Side-chain substitutions in a nanobody against a dinitrogenase cofactor biosynthesis protein

A phenylalanine at the end of a helix, with acidic residues and a histidine nearby, distinguished the binding site on the target, a dinitrogenase iron-molybdenum cofactor biosynthesis domain-containing protein. None of these nanobodies was made or assayed; all structures and binding effects were computed.

Target sequence: MRIAFASEDKMGLSGEVSAHFGRCPYYTFLEVEDGKVKKWEVLDNPYHGNHAPGKVPEFIHSCKADVIIAGGMGPRAIDFFDGFGIEAVTGAFGNIEDTLNAYLRGELRGAGGCHHDHPDSCGGH

Starting nanobody: QLQLVESGGGLVQAGGSMRLSCAASRNIASFVVGWHRQAPGKQRELVAKIYKEDTWYADSVKGRFTISRDNTKNTVYLQMNSLKVEDTAVYYCAAFDWSAGRRYWGQGTQVTVSS

Computed backbone of the complex, before any changes:
């Protein structure tokens, strides 16, 4: 599977996750197989600072990503990723490799993960 | 408005093949089109999608299912080979016009795979 990270830098696995899915300067793409990173690449965000709705999700889809991980994104962005069939994961921060491992262990959920007294209540509610 | 109508579902023996069709009421060549399925007691899952020339498949169906389109008929197909009992589900066609931010769903077609 191919996982995109909104990224603050070009450091790959040593890099930092960006707080903003669409205003980040870079995207880091990881090819993951059997829980291991086979390769990675970093691309400039072509829409950094100047974008229309849907352009970033279409770009991420064109890069063959199955998953997008970022600090945050709004409901409209989540809906666009869902329309492209891309899992959107929010609430990520810090090191990319640590965040990947948390995701692979199931410790990061798709957009709308929640911490409620009522565990059957999540996200878009 | 866009209407999507699925057809081609039914009963099939395990190991068999079936082709589903999703007919659109107008041109969908620029849309993201996907096949989703929902088995009893499970959440709906995306099993295949097509956008332009790009295709994607869930691991559970990779190598057995093929998505394709005929833009002259505004129709997207799902060819399902080597069917298994676990493929039993209602199959839904979905089309996403990302430039307008609008999504459309068909009514679903039942696929039942018997052992």
């Amino acid at each position: 599977m191919r996982i995109a990270f909104a990224s603050e830098d070009k450091m790959g696995l040593s890099g930092e996750v960006s707080a903003h899915f669409g205003r980040c300067p870079y995207y880091t793409f990881l090819e993951v197989e059997d829980g291991k990173v086979k390769k990675w690449e970093v691309l400039d965000n072509p829409y950094h600072g100047n974008h229309a709705p849907g352009k970033v999700p279409e770009f991420i889809h064109s890069c063959k990503a199955d998953v997008i991980i970022a600090g945050g994104m709004g409901p409209r962005a989540i809906d666009f990723f869902d329309g492209f069939g891309i899992e959107a994961v929010t609430g990520a921060f810090g090191n990319i490799e640590d965040t990947l491992n948390a995701y692979l262990r199931g410790e990061l959920r798709g957009a709308g993960g929640c911490h409620h007294d009522h565990p059957d209540s999540c996200g878009g509610h | 408005q866009l209407q999507l109508v699925e057809s081609g579902g039914g009963l099939v023996q395990a190991g068999g093949s079936m082709r589903l069709s999703c007919a659109a009421s107008r041109n969908i060549a620029s849309f993201v089109v996907g096949w989703h399925r929902q088995a009893p007691g499970k959440q709906r899952e995306l099993v295949a999608k097509i956008y332009k020339e790009d295709t994607w498949y869930a691991d559970s169906v990779k190598g057995r299912f093929t998505i394709s389109r005929d833009n002259t008929k505004n129709t997207v197909y799902l060819q399902m080979n080597s069917l298994k009992v676990e493929d039993t589900a209602v199959y839904y066609c979905a089309a996403f016009d990302w430039s307008a931010g609008r999504r459309y769903w068909g009514q679903g077609t039942q696929v039942t795979v018997s052992s």

Numbering ran sequentially along each chain, without an antibody scheme. In the starting model, binder residues V32 (CDR1), Y51 (CDR2), F96 and W98 (CDR3) surrounded that phenylalanine, F84, while CDR2 also made polar contacts with target E58, K64 and D66. Each variant was built on and compared with the template, the best design up to that point.

1. W98->K and R103->L, both in CDR3, together improved predicted binding. The tryptophan had rested against target G54, E58, F80 and F84; the lysine kept E58 and F84 and formed a salt bridge with the glutamate. The arginine had paired with target D82 and hydrogen-bonded to the backbone of D79 and D82, whereas leucine simply lay against G83. The nanobody shifted, and its Y51 lost hold of target E58 and F84. Neither substitution could be credited alone, and both entered the template.

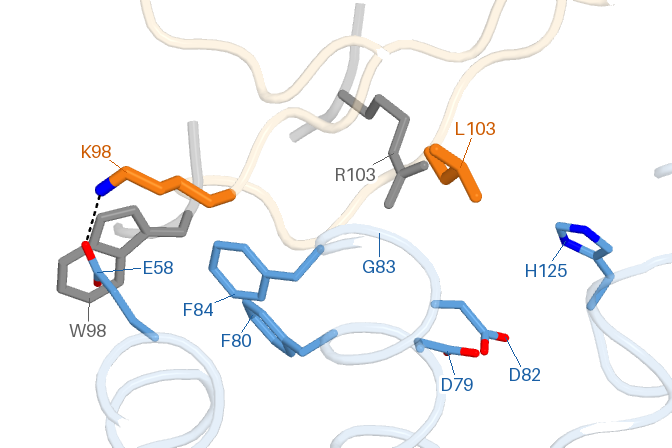
W98->K and R103->L are shown with target E58, D79, D82, G83 and F84, with old side chains gray, new ones orange and target residues blue. Dashes in these pictures mark polar contacts in a single prediction; the text counts only contacts that most of the models share.

2. The K98->V variant outperformed the template in silico. Valine gave up the salt bridge to target E58 but stayed against F84. The pose moved again: binder Y51 regained F84 and its hydrogen bond to E58, and binder K52 paired with E58, while binder R44 and L103 left target P119 and G83. A small, neutral side chain probably left the glutamate free for CDR2. V98 was carried forward.

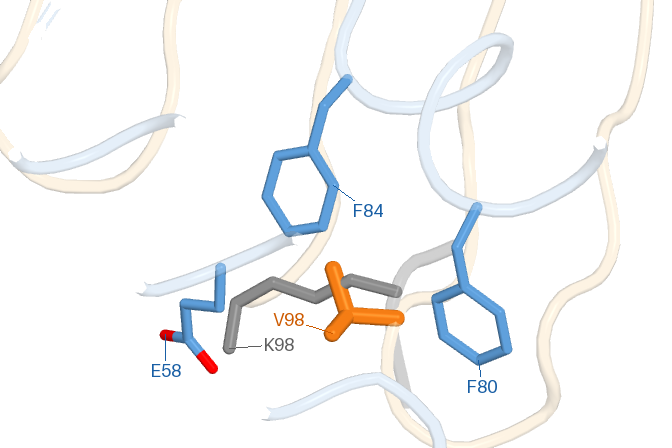
K98->V is shown with target E58, F80 and F84.

3. W56->Q, in CDR2, was predicted to improve binding. Tryptophan had hydrogen-bonded to target D66; glutamine instead bonded to the backbone of H61 and lay against K64. Binder K49 and D54 also gained hydrogen bonds to H61, suggesting that the slimmer polar side chain let the loop settle around the histidine. Q56 joined the template.

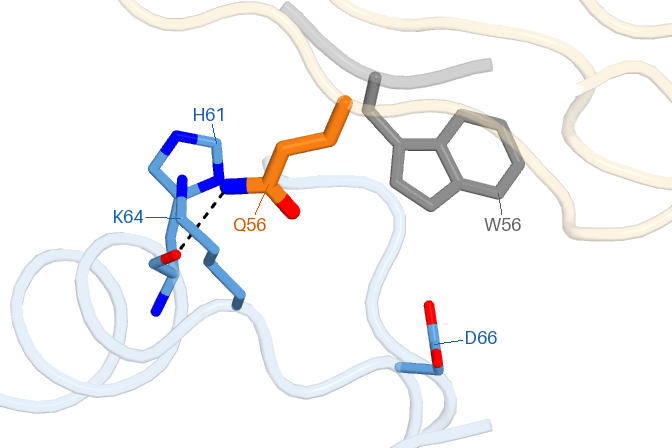
W56->Q is shown with target H61, K64 and D66.

4. With D54->W and V98->W, predicted binding was sharply reduced. In CDR2, binder D54 exchanged its hydrogen bond to target H61 and salt bridge to K64 for packing against S62 and K64. W98 spread across target G54, K55, E58 and F84, while binder Y51 came off F84. The added bulk apparently did not repay the lost polar bonds, and the template was retained.

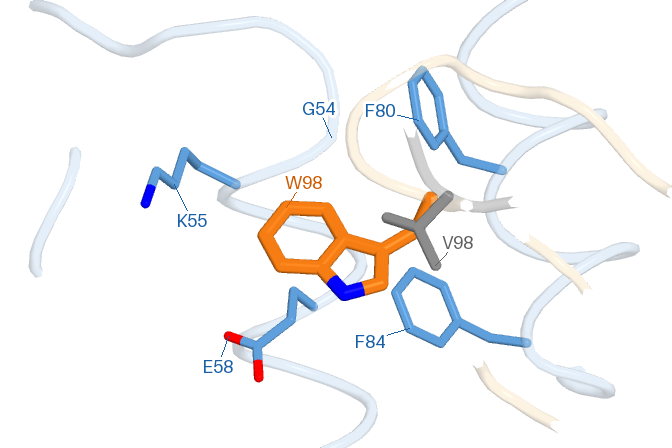
V98->W is shown with target G54, K55, E58, F80 and F84.

5. F96->L combined with G101->Y, both in CDR3, underperformed badly in silico. F96 had covered target F80, G83 and F84, and the backbone of G101 had hydrogen-bonded to target R76. The variant could not be placed reliably on the target, so its contacts and the share of each substitution were unknown. Neither was kept.

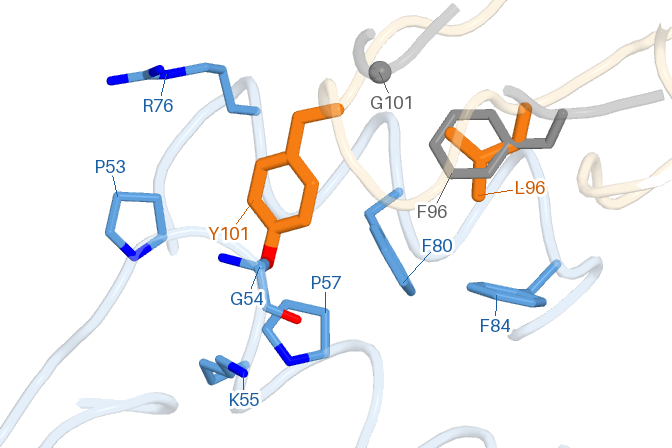
F96->L and G101->Y are shown with target residues including R76, F80 and F84.

6. V32->Q, in CDR1, was predicted to impair binding severely. Glutamine preserved valine's contact with target F84 and added hydrogen bonds to H61 and the backbone of G83 and F84. However, binder K49 no longer packed against H61, binder D54 lost its bond to it, and framework L46 left target G85. The longer side chain may have crowded its neighbors, and valine was retained.

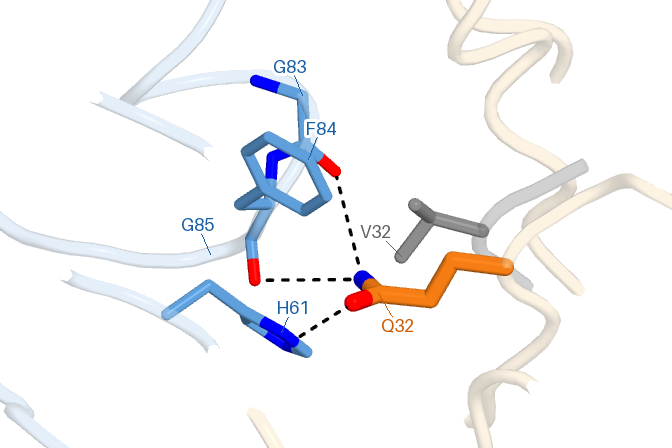
V32->Q is shown with target H61, G83, F84 and G85.

7. F96->I greatly reduced predicted binding and was discarded. No dependable model of the complex emerged. Isoleucine was still hydrophobic, so the patch formed by target F80, G83 and F84 probably called for the broad, flat ring of phenylalanine.

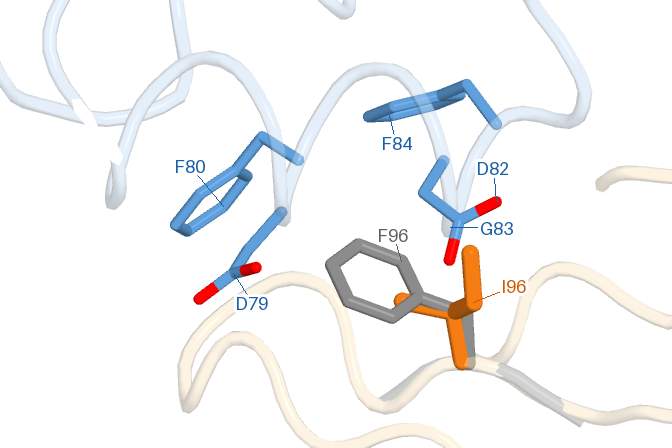
F96->I is laid onto the template's pose beside target F80, G83 and F84.

8. The variant carrying K49->R and Q56->R in CDR2 fell far below the template in silico. R49 reproduced the lysine's contacts with target H61 and the backbone of F84. R56 left target H61 and K64 for the backbone of A65 and a salt bridge with D66. The pose shifted, moving binder F96 off target F84 and onto D79, and breaking the bond from framework D59 to target M1. That displacement may have outweighed the new salt bridge, though neither arginine was tested alone. Both were dropped.

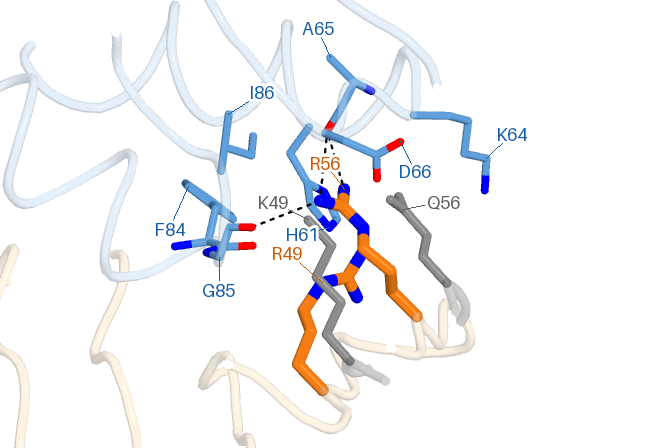
K49->R and Q56->R are shown with target H61, K64, A65, D66 and F84.

9. After K49->G, predicted binding was much reduced, and no reliable pose remained. The lysine had lain against target H61 and hydrogen-bonded to both that residue and the backbone of F84. Glycine, lacking a side chain, presumably left these two parts of the site unbridged. K49 stayed.

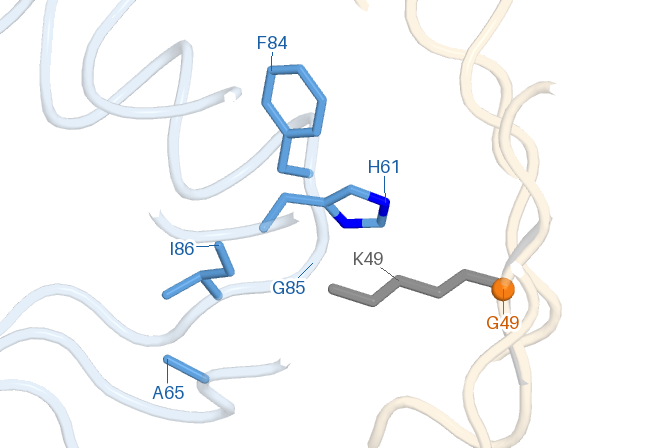
K49->G is laid onto the template's pose beside target H61, F84 and G85.

10. K49->W was predicted to impair binding heavily and was set aside. The complex could not be modelled with confidence. A rigid indole probably could not follow the lysine's path between target H61 and F84 or replace its amino group as a hydrogen-bond donor.

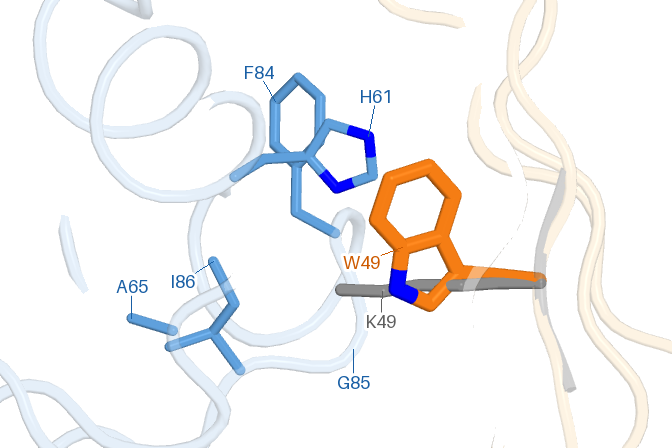
K49->W is laid onto the template's pose beside target H61, F84 and G85.

11. Y51->I, in CDR2, underperformed by a wide margin in silico. Tyrosine had packed against target E58, H61 and F84 and hydrogen-bonded to E58; isoleucine made no lasting contact. Binder K52 also lost its salt bridge to E58, and binder D54 and Q56 their hydrogen bonds to H61. The tyrosine, which was kept, thus appeared to steady the whole loop.

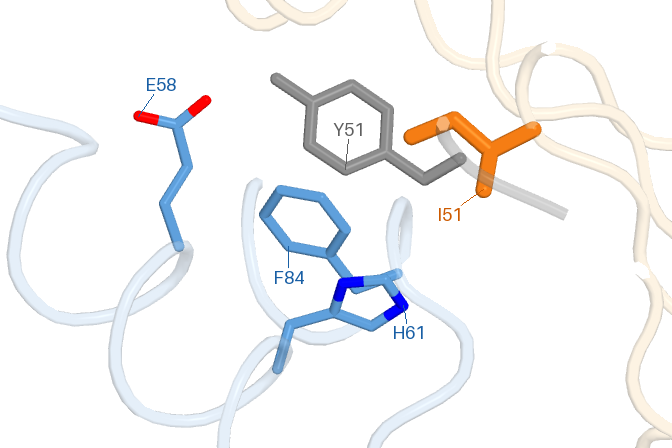
Y51->I is shown with target E58, H61 and F84.

12. Together, K49->L and Q56->A strongly reduced predicted binding. Neither new side chain could supply the former hydrogen bonds to target H61 or F84, a plausible cause, although the lack of a trustworthy pose left it unconfirmed. The template was unchanged.

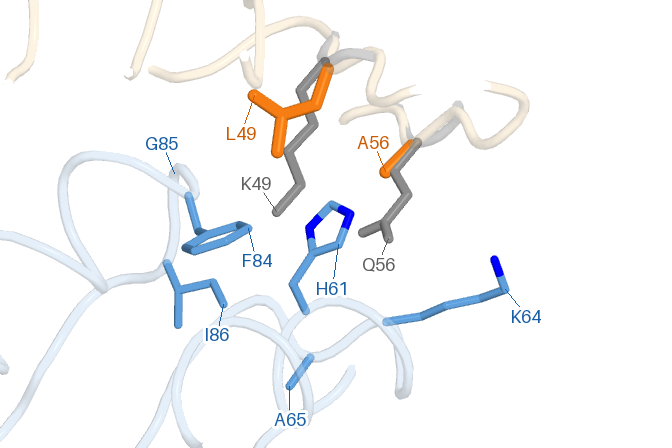
K49->L and Q56->A are laid onto the template's pose beside target H61, K64 and F84.

13. For V32->F, predicted binding was greatly reduced. The ring reached target H61 and G83 as well as F84, but binder K49 lost its bond to the F84 backbone, binder D54 its bond to H61, and binder L46 its contact with G85. Like glutamine, this larger residue seemed to gain contacts at its neighbors' expense, and it was rejected.

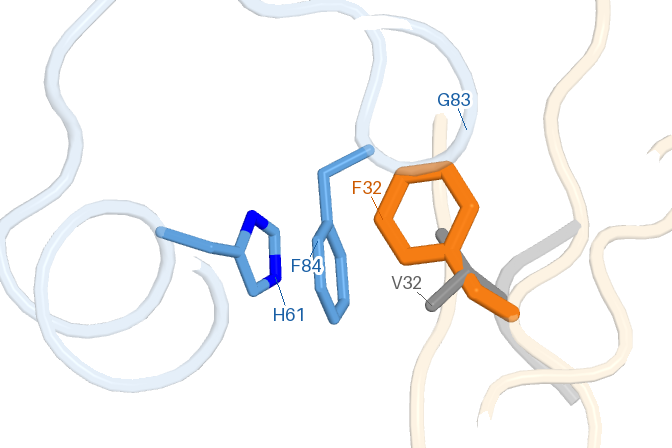
V32->F is shown with target H61, G83 and F84.

14. G101->D was predicted to impair binding severely. The glycine backbone had bonded to target R76, and although aspartate offered a complementary charge, no convincing pose was found. The loop may have needed glycine's small size or flexibility, which would also fit variant 5. G101 remained.

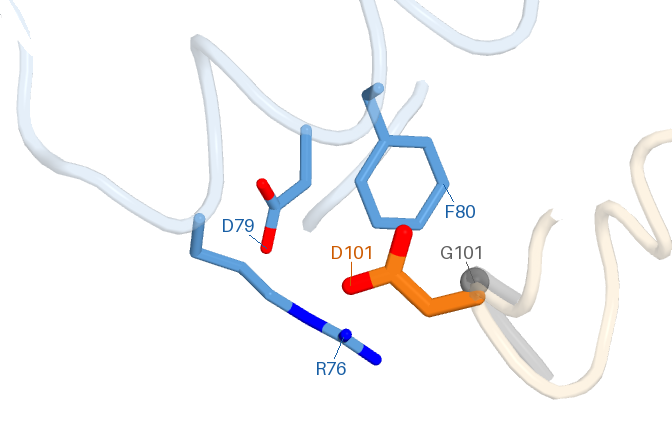
G101->D is laid onto the template's pose beside target R76, D79 and F80.

15. The F31->Y and Q56->Y variant greatly underperformed the template in silico and was not kept. Position 31, in CDR1, had no stable contact with the target before or after. Y56 only grazed target D66, and binder K49 and D54 lost their hold on H61. This pointed to the aromatic ring at 56 as the likelier cause, without isolating it.

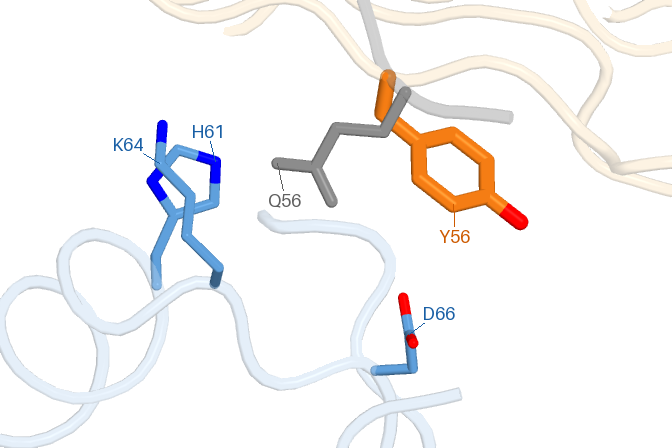
Q56->Y is shown with target H61, K64 and D66.

16. V98->W on its own sharply reduced predicted binding. Valine had sat against target F84, whereas tryptophan yielded no reliable complex and was discarded. Its bulk probably suited this template poorly and may also have contributed to the loss in variant 4.

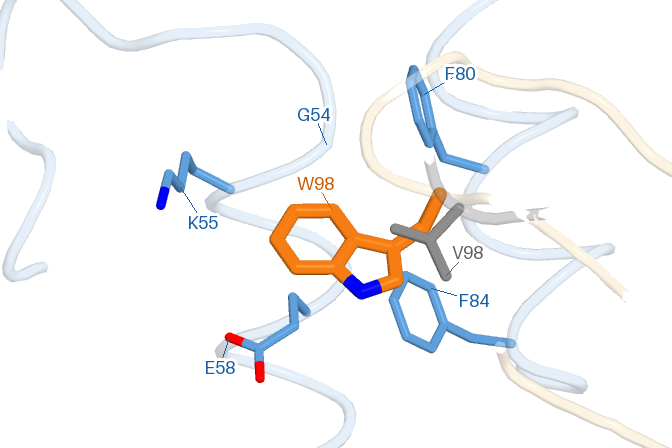
V98->W is shown with target G54, K55, E58, F80 and F84.

17. Pairing Q56->Y with F96->H was predicted to impair binding greatly. The substitutions replaced the glutamine beside target H61 and K64 and put a more polar ring where phenylalanine had met target F80, G83 and F84. Without a dependable pose, the loss could not be assigned to either, and neither was adopted.

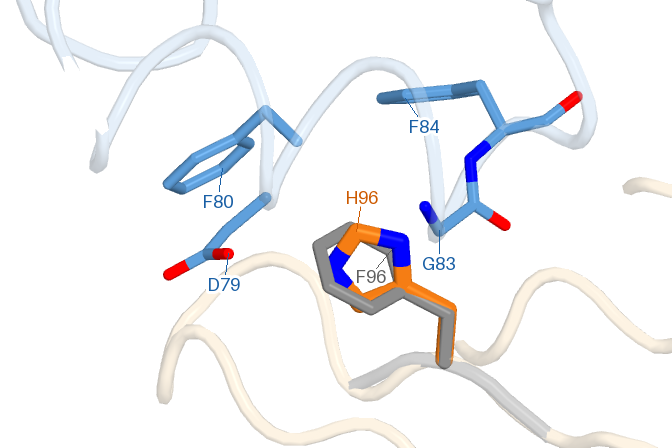
F96->H is laid onto the template's pose beside target F80, G83 and F84.

The best design overall was variant 3, which far outperformed the starting nanobody in silico and had a confidently predicted interface. It differed from the start by W56->Q, W98->V and R103->L.

Final nanobody: QLQLVESGGGLVQAGGSMRLSCAASRNIASFVVGWHRQAPGKQRELVAKIYKEDTQYADSVKGRFTISRDNTKNTVYLQMNSLKVEDTAVYYCAAFDVSAGRLYWGQGTQVTVSS

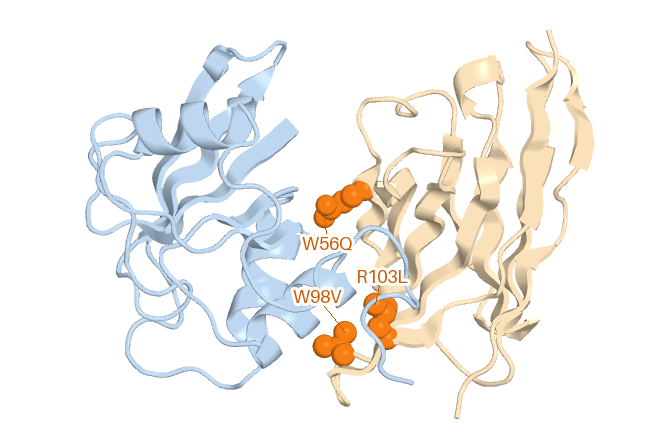
The final complex is shown with the target pale blue, the binder pale orange and the side chains that differ from the start as orange spheres.

The predictions favored a close hydrophobic collar around target F84, made of aromatic rings at binder positions 51 (tyrosine) and 96 (phenylalanine) and compact valines at 32 and 98. Beside it they favored a polar CDR2, with K49 linking target H61 to the F84 backbone, D54 and Q56 engaging target H61 and K64, and Y51 and K52 holding target E58. Glycine was preferred at binder position 101, where the backbone met target R76; leucine at 103 was never assessed alone. The changes to avoid were larger side chains at 32 and 98, aromatic ones at 56, and replacement of K49, Y51, F96 or G101. New contacts did not improve predicted binding when they came at the cost of the network around target H61.